# Interface edits in a nanobody against a yeast copper chaperone

The target is the cytochrome c oxidase copper chaperone of Saccharomyces cerevisiae. Its site combines a helical surface, bearing both charged and hydrophobic side chains, with neighbouring loops.

Target sequence: TETDKKQEQENHAECEDKPKPCCVCKPEKEERDTCILFNGQDSEKCKEFIEKYKECMKGYGFEVPSAN

Starting binder, a 125-residue nanobody (VHH): EVQLVESGGGLVQPGGSLTLSCAASGFTIRDIPLAWYRQAPGKKRELVAGIRVSGITEYMDSVKGRFTISRDNAKNSVYLQMNSLRAEDTAVYYCATFGYMHYGQDDGSVAYILWGQGTLVTVSS

In silico complex, binder last:
């Protein structure tokens, strides 16, 4: 069951330091930033890079707020 | 506080040269890309030159061979050397990079373009 899988915790594979948002997904962040800077904030070319960064950060448990 | 300050604009004759400078404060430019944009009267703001963290540069076609973008991480500054200036280069020139909005320690950032105030370059006889 799901309960059995959650109770199969190993030694809490310790992240010796908790990752910071500034320290993960750096390649995706750099591609997003470079694309926006060279093509403009609203460029359609950059939408996929923005989403790729958001998905990568979600994998580390971090949210990227929606730009309004 | 975070800002970009351009300088070096002015009046120059066709064929002349100018060096634009842009000083960053409140952040370091070492690990980020930088760009120069320009906006002529009645036109949209357009990329003139960009420089990546790696040092790789891009230029719009009309300025290739005449303009050179460079960065000096120790002085936290970016430059645009403009040679062989033409009347069509007349514009307000903007230094640009990205800035971040941070809303929490555990949040990723939202990137936006950070602009300087602009410096006017006029190329006229």
């Amino acid at each position: 069951t799901e309960t059995d899988k959650k109770q199969e915790q190993e030694n809490h594979a310790e992240c010796e330091d908790k990752p910071k948002p500034c320290c993960v997904c750096k390649p995706e962040k750099e591609e997003r930033d470079t694309c926006i800077l060279f093509n403009g904030q609203d460029s359609e070319k950059c939408k996929e890079f923005i989403e790729k960064y958001k998905e990568c950060m979600k994998g580390y448990g971090f949210e990227v707020p929606s730009a309004n | 506080e975070v800002q970009l300050v351009e300088s070096g604009g002015g009046l120059v004759q066709p064929g002349g040269s100018l060096t634009l400078s842009c000083a960053a404060s409140g952040f370091t430019i070492r690990d980020i890309p930088l760009a120069w944009y320009r906006q002529a009267p009645g036109k949209k703001r357009e990329l003139v030159a960009g420089i990546r963290v790696s040092g790789i540069t891009e230029y719009m076609d009309s300025v290739k061979g005449r303009f050179t973008i460079s960065r000096d991480n120790a002085k936290n500054s970016v430059y645009l050397q403009m040679n062989s200036l033409r009347a069509e280069d007349t514009a307000v020139y903007y230094c640009a990079t990205f800035g971040y909005m941070h809303y929490g320690q555990d949040d990723g950032s939202v990137a936006y373009i950070l602009w300087g105030q602009g410096t006017l370059v006029t190329v006229s006889s």

All structures and changes in binding are computed, not measured. Numbering is sequential along each chain and follows no antibody scheme.

At the start, the binder's Pro33, Ala35, Leu47, Arg52, Glu58 and Ile113 surround target Leu37 and Phe38, while CDR3 also reaches target Lys29, Arg32, Asp33, Gln41, Glu63 and Pro65. Each design is built from and compared with the current lead, initially this starting binder.

## 1. E58V

The E58V variant is predicted to keep its affinity. Valine at this framework position rests against target Phe38 as glutamate does, although the pose shifts, suggesting that the contact needs no charge. The edit is not kept.

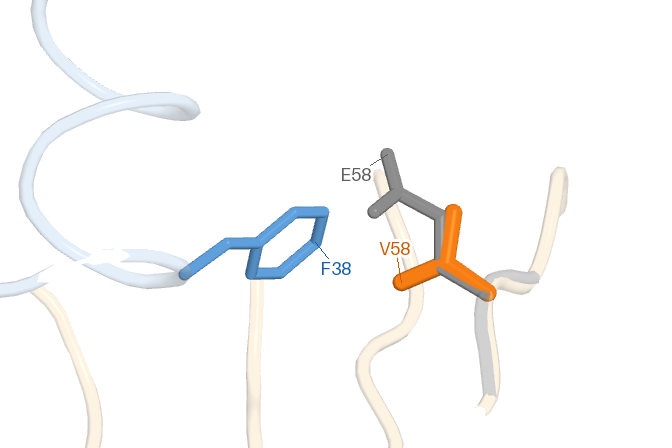
E58V beside target Phe38, with the old binder laid onto the new pose, the old side chain gray, the new one orange and the target residue blue. Throughout, dashed lines are the polar contacts of just the one model drawn; the discussion ignores those that don't recur across predictions.

## 2. T97M

Following T97M, the binder is expected to bind as tightly as the current lead. The pose shifts, but the longer, less polar side chain at this CDR3 position still only grazes target Leu37. The binder keeps Thr97.

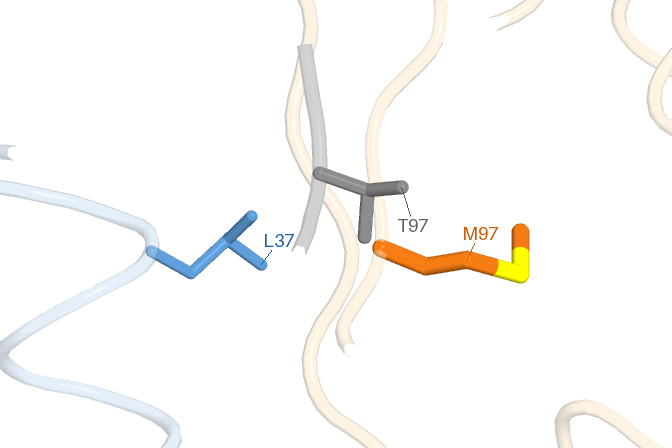
T97M beside target Leu37.

## 3. A96F/G108Q

A96F/G108Q lowers predicted affinity. In the current lead's CDR3, Ala96 brushes target Leu37 and Gly108 forms a backbone hydrogen bond with target Glu63. The variant cannot be placed reliably, so contacts do not explain the loss. Added bulk at either position may be responsible, and both edits are dropped.

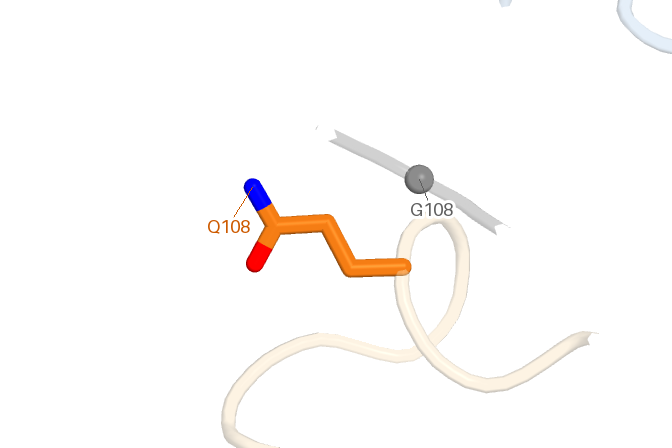
G108Q, with the old binder laid onto the new pose and no target residue near enough to draw.

## 4. A35W/G50A/D107N

Computed binding strength for A35W/G50A/D107N is lower than for the current lead. Beforehand, CDR1 Ala35 sits against target Leu37 and Phe38, CDR2 Gly50 skims target Phe38, and CDR3 Asp107 lightly touches target Pro21, Glu63 and Pro65. Tryptophan may overfill alanine's space, but the new pose is uncertain and no edit is isolated. None is kept.

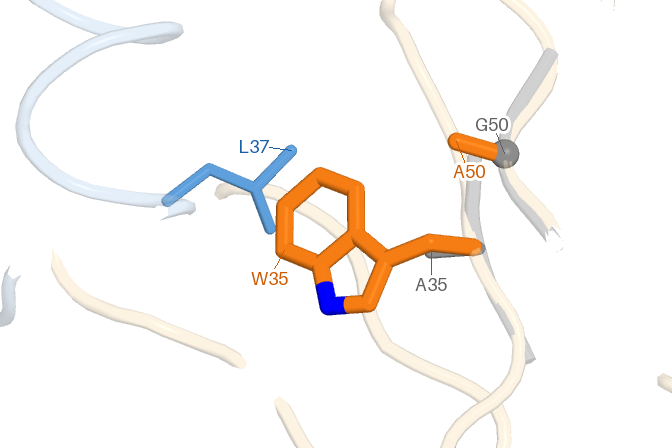
A35W/G50A near target Leu37, with the old binder laid onto the new pose.

## 5. F98I/S109D

Built from the current lead, F98I/S109D is predicted to be a far stronger binder. In CDR3, Phe98 contacts only target Asp33, whereas Ile98 also reaches target Ile36 and Leu37, a natural match for a branched aliphatic side chain. Binder Asp109 gives up serine's side-chain hydrogen bond to target Arg32 but keeps the backbone bond, adding a salt bridge to target Lys29 and a backbone hydrogen bond to target Tyr53. Either edit could supply the gain, and this design becomes the current lead.

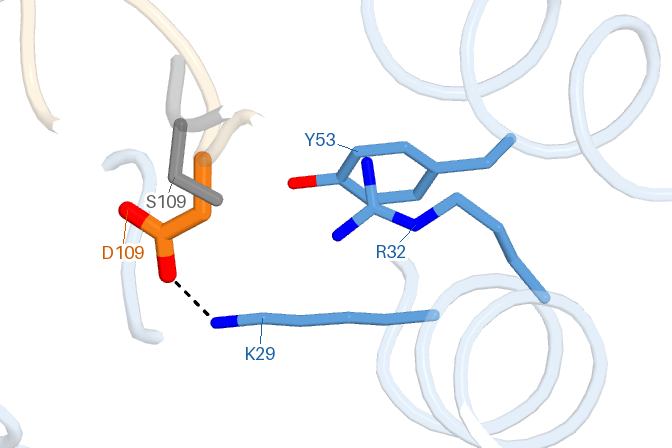
S109D with target Lys29, Arg32 and Tyr53, the old binder laid onto the new pose.

## 6. V53I/D107S

The V53I/D107S variant roughly keeps its modelled affinity. In CDR2, isoleucine lies against target Glu30 as valine does. In CDR3, Ser107 loses aspartate's packing against target Pro65 and only brushes target Pro21 and Glu63. New binder contacts with target Gln9 and Glu10 bring no net benefit, and neither edit is carried forward.

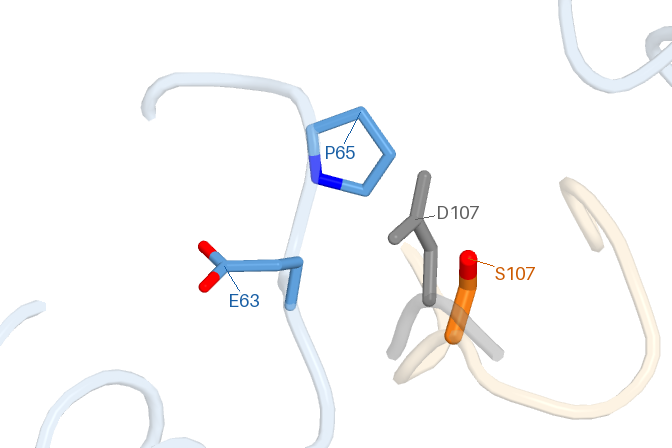
D107S with target Glu63 and Pro65.

## 7. R30L/D107S/D109P

Following R30L/D107S/D109P, the binder is expected to bind more tightly. CDR1 position 30 has no stable target contact before or after, and binder Ser107 again eases away from target Pro65. Binder Pro109 retains the backbone hydrogen bond to target Arg32 but loses the links to target Lys29 and Tyr53, while binder Asp106 gains a backbone bond with target Glu63.

The salt bridge thus appears dispensable. Proline may help by restricting the loop's backbone, though its effect is not separated here. This design becomes the current lead.

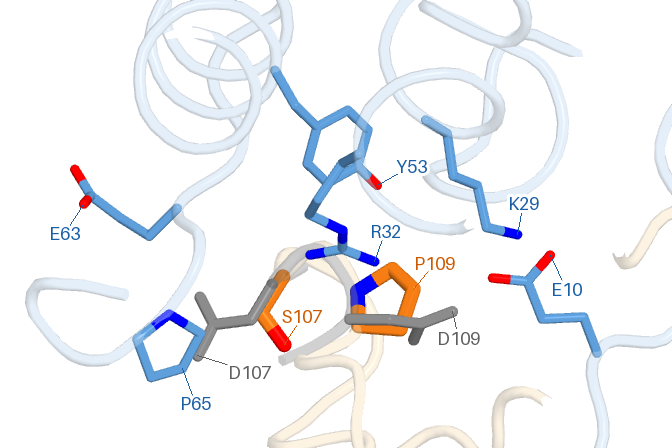
D107S/D109P with target residues including Lys29, Arg32, Tyr53, Glu63 and Pro65.

## 8. M101Y/H102Y

M101Y/H102Y leaves predicted affinity about unchanged. In CDR3, Met101 grazes target Asp4 and Lys6, whereas Tyr101 lies against target Gln7. Binder Tyr102 replaces histidine's packing against target Glu10 with a hydrogen bond and also engages target Lys6, Glu8 and Pro21. The added contacts, mostly near the target's N-terminus, seem to count for little. The current lead stands.

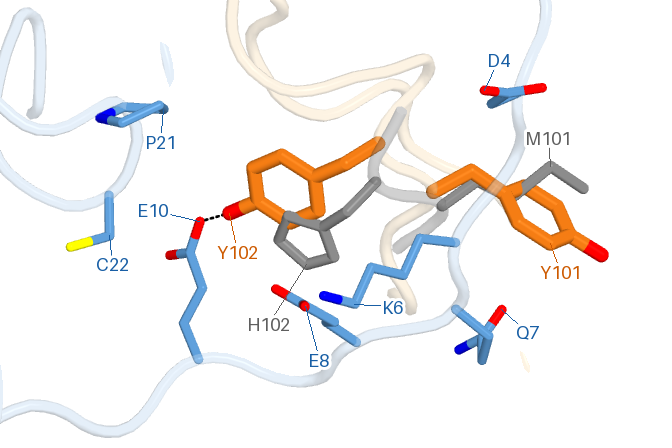
M101Y/H102Y with target residues including Lys6, Gln7, Glu8, Glu10 and Pro21.

## 9. M101W

Modelled binding strength for M101W seems level with the current lead. The large ring turns methionine's glancing contacts into packing against target Thr3, Asp4 and Lys5. If this terminal segment is flexible, the cost of ordering it could cancel the benefit. The edit is not kept.

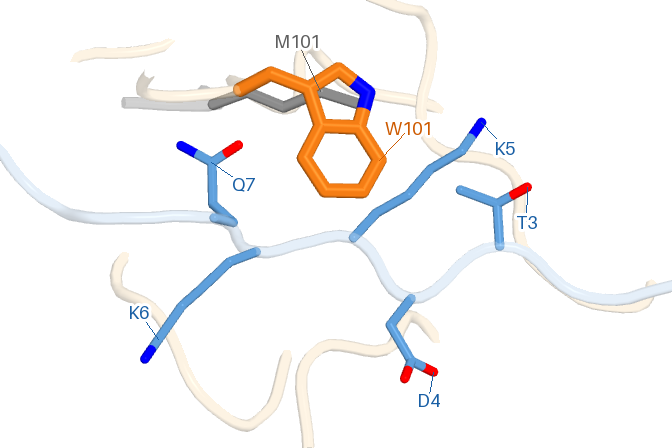
M101W with target Thr3 through Gln7.

## 10. M101V/H102Y/I113V

The M101V/H102Y/I113V variant is predicted to be neither stronger nor weaker than the current lead. Binder Val101 rests on target Lys6, and binder Tyr102 again hydrogen-bonds to target Glu10. Further along CDR3, the shorter Val113 keeps the backbone bond to target Gln41 but loses isoleucine's packing against target Ile36, Leu37 and Gly40. Gains and losses may offset each other, and the edits are set aside.

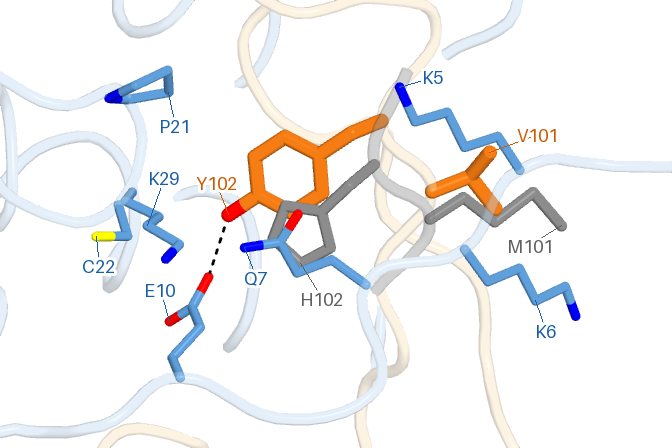
M101V/H102Y with target residues including Lys6, Gln7, Glu10 and Pro21.

## 11. E58V/I98K

The E58V/I98K variant suffers a large loss of predicted affinity. Binder Val58 still meets target Phe38. Binder Lys98 forms a salt bridge with target Asp33 but leaves target Ile36 and Leu37, the pose shifts, and binder Tyr100 loses its hold on target Lys29 and Asp33. Because E58V alone is neutral in design 1, I98K is the likely cause: a charge pair seems a poor substitute for hydrophobic packing here. Both edits are dropped.

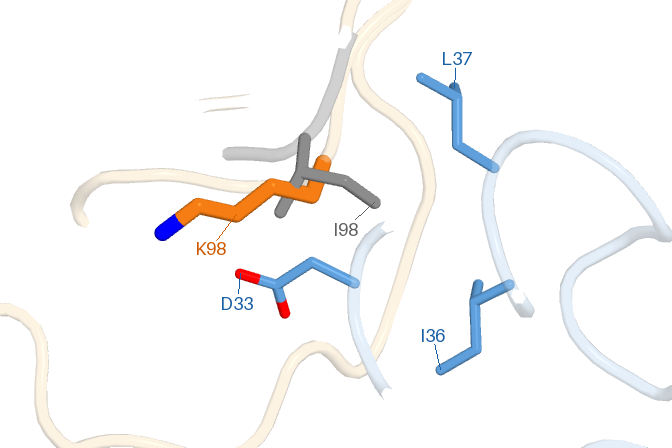
I98K with target Asp33, Ile36 and Leu37.

## 12. I32R

Following I32R, the binder is expected to bind slightly more tightly. Neither side chain at this CDR1 position makes a lasting target contact. Binder Asp106 gains packing against target Phe62, but the contacts give no direct explanation for the improvement. This design becomes the current lead.

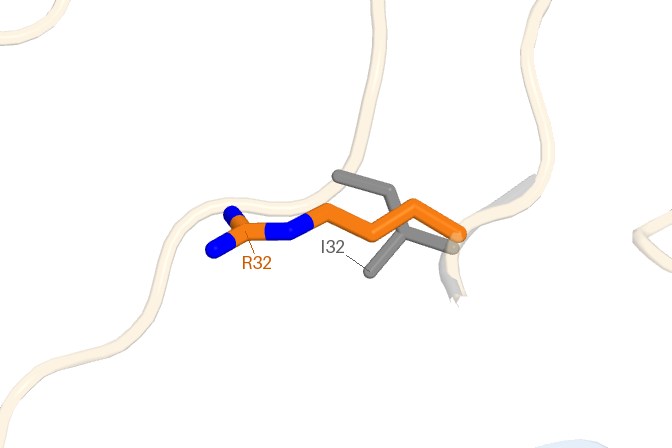
I32R, with no target residue near enough to draw.

## 13. M101Y/G108P/V110E

M101Y/G108P/V110E lowers computed affinity. In CDR3, Tyr101 engages target Asp4 through Lys6, where methionine makes no stable contact, and Glu110 trades valine's packing against target Pro65 for a salt bridge to target Lys5. Binder Pro108 lies against target Tyr53, Met57 and Phe62 through Val64, but binder positions 106 and 108 both lose their backbone bonds with target Glu63. Proline lacks an amide hydrogen and may disrupt this pairing, though the other edits could share the blame. None is kept.

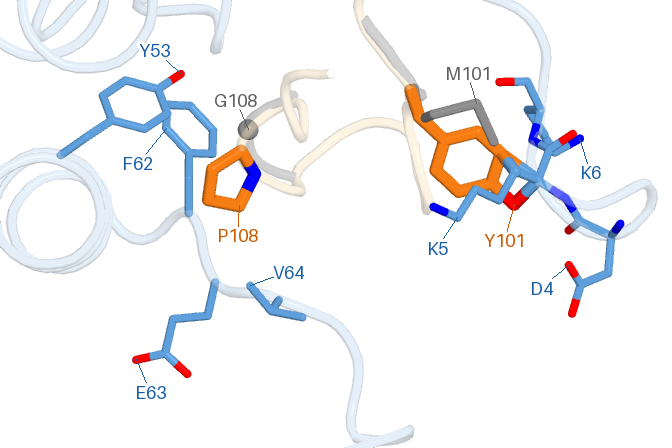
M101Y/G108P with target Asp4 through Lys6, Tyr53 and Phe62 through Val64, the old binder laid onto the new pose.

## 14. P109S

Predicted binding strength for P109S is about level with the current lead. Serine keeps the backbone bond to target Arg32 and adds hydrogen bonds to that residue and target Tyr53, while binder Asp106 loses its bond with target Glu63. Proline therefore seems unnecessary for the predicted affinity, although the current lead retains it.

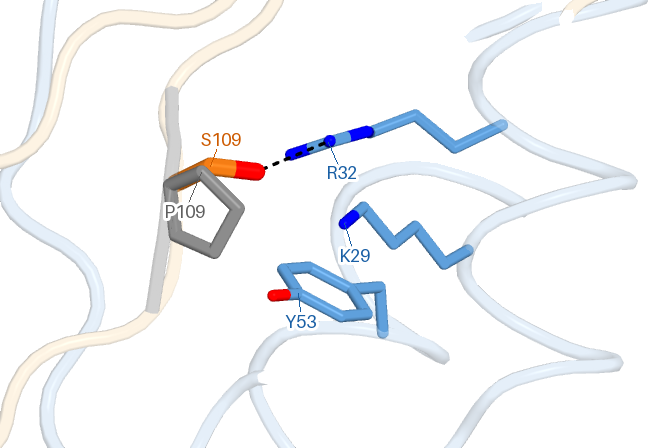
P109S with target Lys29, Arg32 and Tyr53.

## 15. P109E

Built from the current lead, P109E is modelled as a slightly weaker binder. Glutamate keeps the backbone bond to target Arg32 and adds a salt bridge to target Lys29 and contacts with target Cys22 and Tyr53. However, binder Tyr100 no longer rests on target Lys29, and binder Asp106 loses its bond with target Glu63. These losses may outweigh the charge pair, and the edit is dropped.

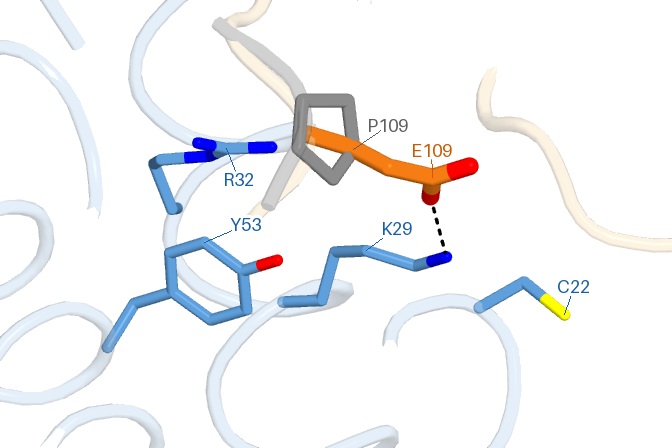
P109E with target Cys22, Lys29, Arg32 and Tyr53.

## 16. V110P

The V110P variant is predicted to keep its affinity. Proline extends valine's contact with target Pro65 to target Val64 and Ser66, but binder Asp106 loses its backbone bond with target Glu63, possibly an even exchange. The binder keeps Val110.

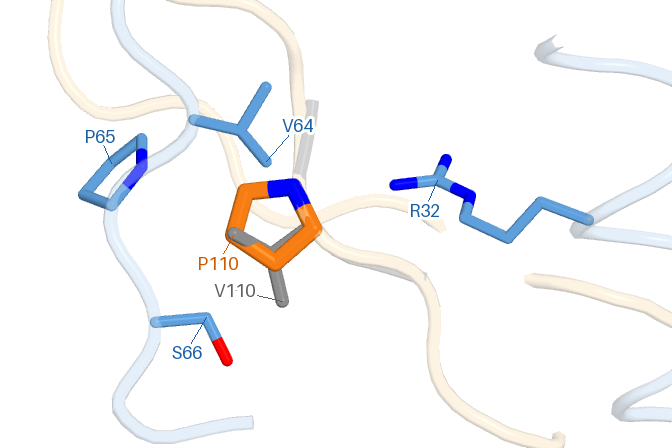
V110P with target Arg32 and Val64 through Ser66, the old binder laid onto the new pose.

## 17. V110E

Following V110E, the binder is expected to bind slightly less tightly. Glutamate still lies against target Pro65, but a charged side chain probably suits that nonpolar ring less well than valine. Binder Asp31 also approaches the like-charged target Glu10, and binder Asp106 loses its packing against target Phe62. The edit is not kept.

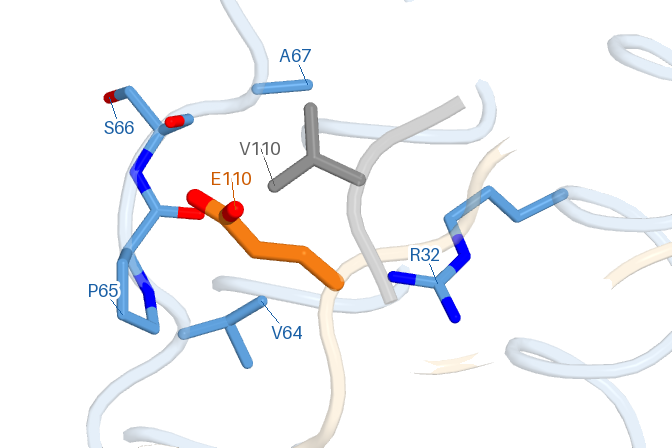
V110E with target Arg32 and Val64 through Ala67.

## The resulting binder and the target's preferences

Design 12 is the best overall, with a confidently modelled interface and far stronger predicted binding than the start, from which it differs by R30L/I32R/F98I/D107S/S109P.

Final sequence: EVQLVESGGGLVQPGGSLTLSCAASGFTILDRPLAWYRQAPGKKRELVAGIRVSGITEYMDSVKGRFTISRDNAKNSVYLQMNSLRAEDTAVYYCATIGYMHYGQDSGPVAYILWGQGTLVTVSS

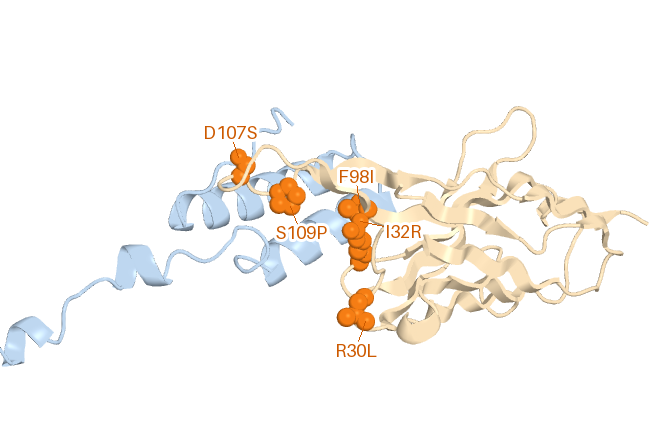
The whole final complex, with the target pale blue, the binder pale orange and side chains that differ from the start as orange spheres.

The predictions favor hydrophobic cover over target Ile36, Leu37 and Phe38. Binder Ile98 appears central, supported by Pro33, a small Ala35, Leu47 and Ile113, while position 58 accepts glutamate or valine. Nearby, binder Tyr100 supplies both packing against target Lys29 and a hydrogen bond to target Asp33.

They also favor a CDR3 whose backbone can hydrogen-bond to the target: binder Asp106 and Gly108 to target Glu63, position 109 to target Arg32, and binder Ala111 to target Gln41. Proline or serine suits binder position 109, and nonpolar valine or proline suits 110. Arginine at binder position 32 brings a slight, unexplained advantage.

On the binder, the predictions argue against lysine at 98 and, mildly, glutamate at 109 or 110. Bulky residues at 35 or 96 and replacements for Gly108 are suspect, though they appear only alongside other edits. Added salt bridges and contacts with the target's N-terminal segment bring no dependable predicted gain, so the favored designs preserve hydrophobic packing and backbone pairing first.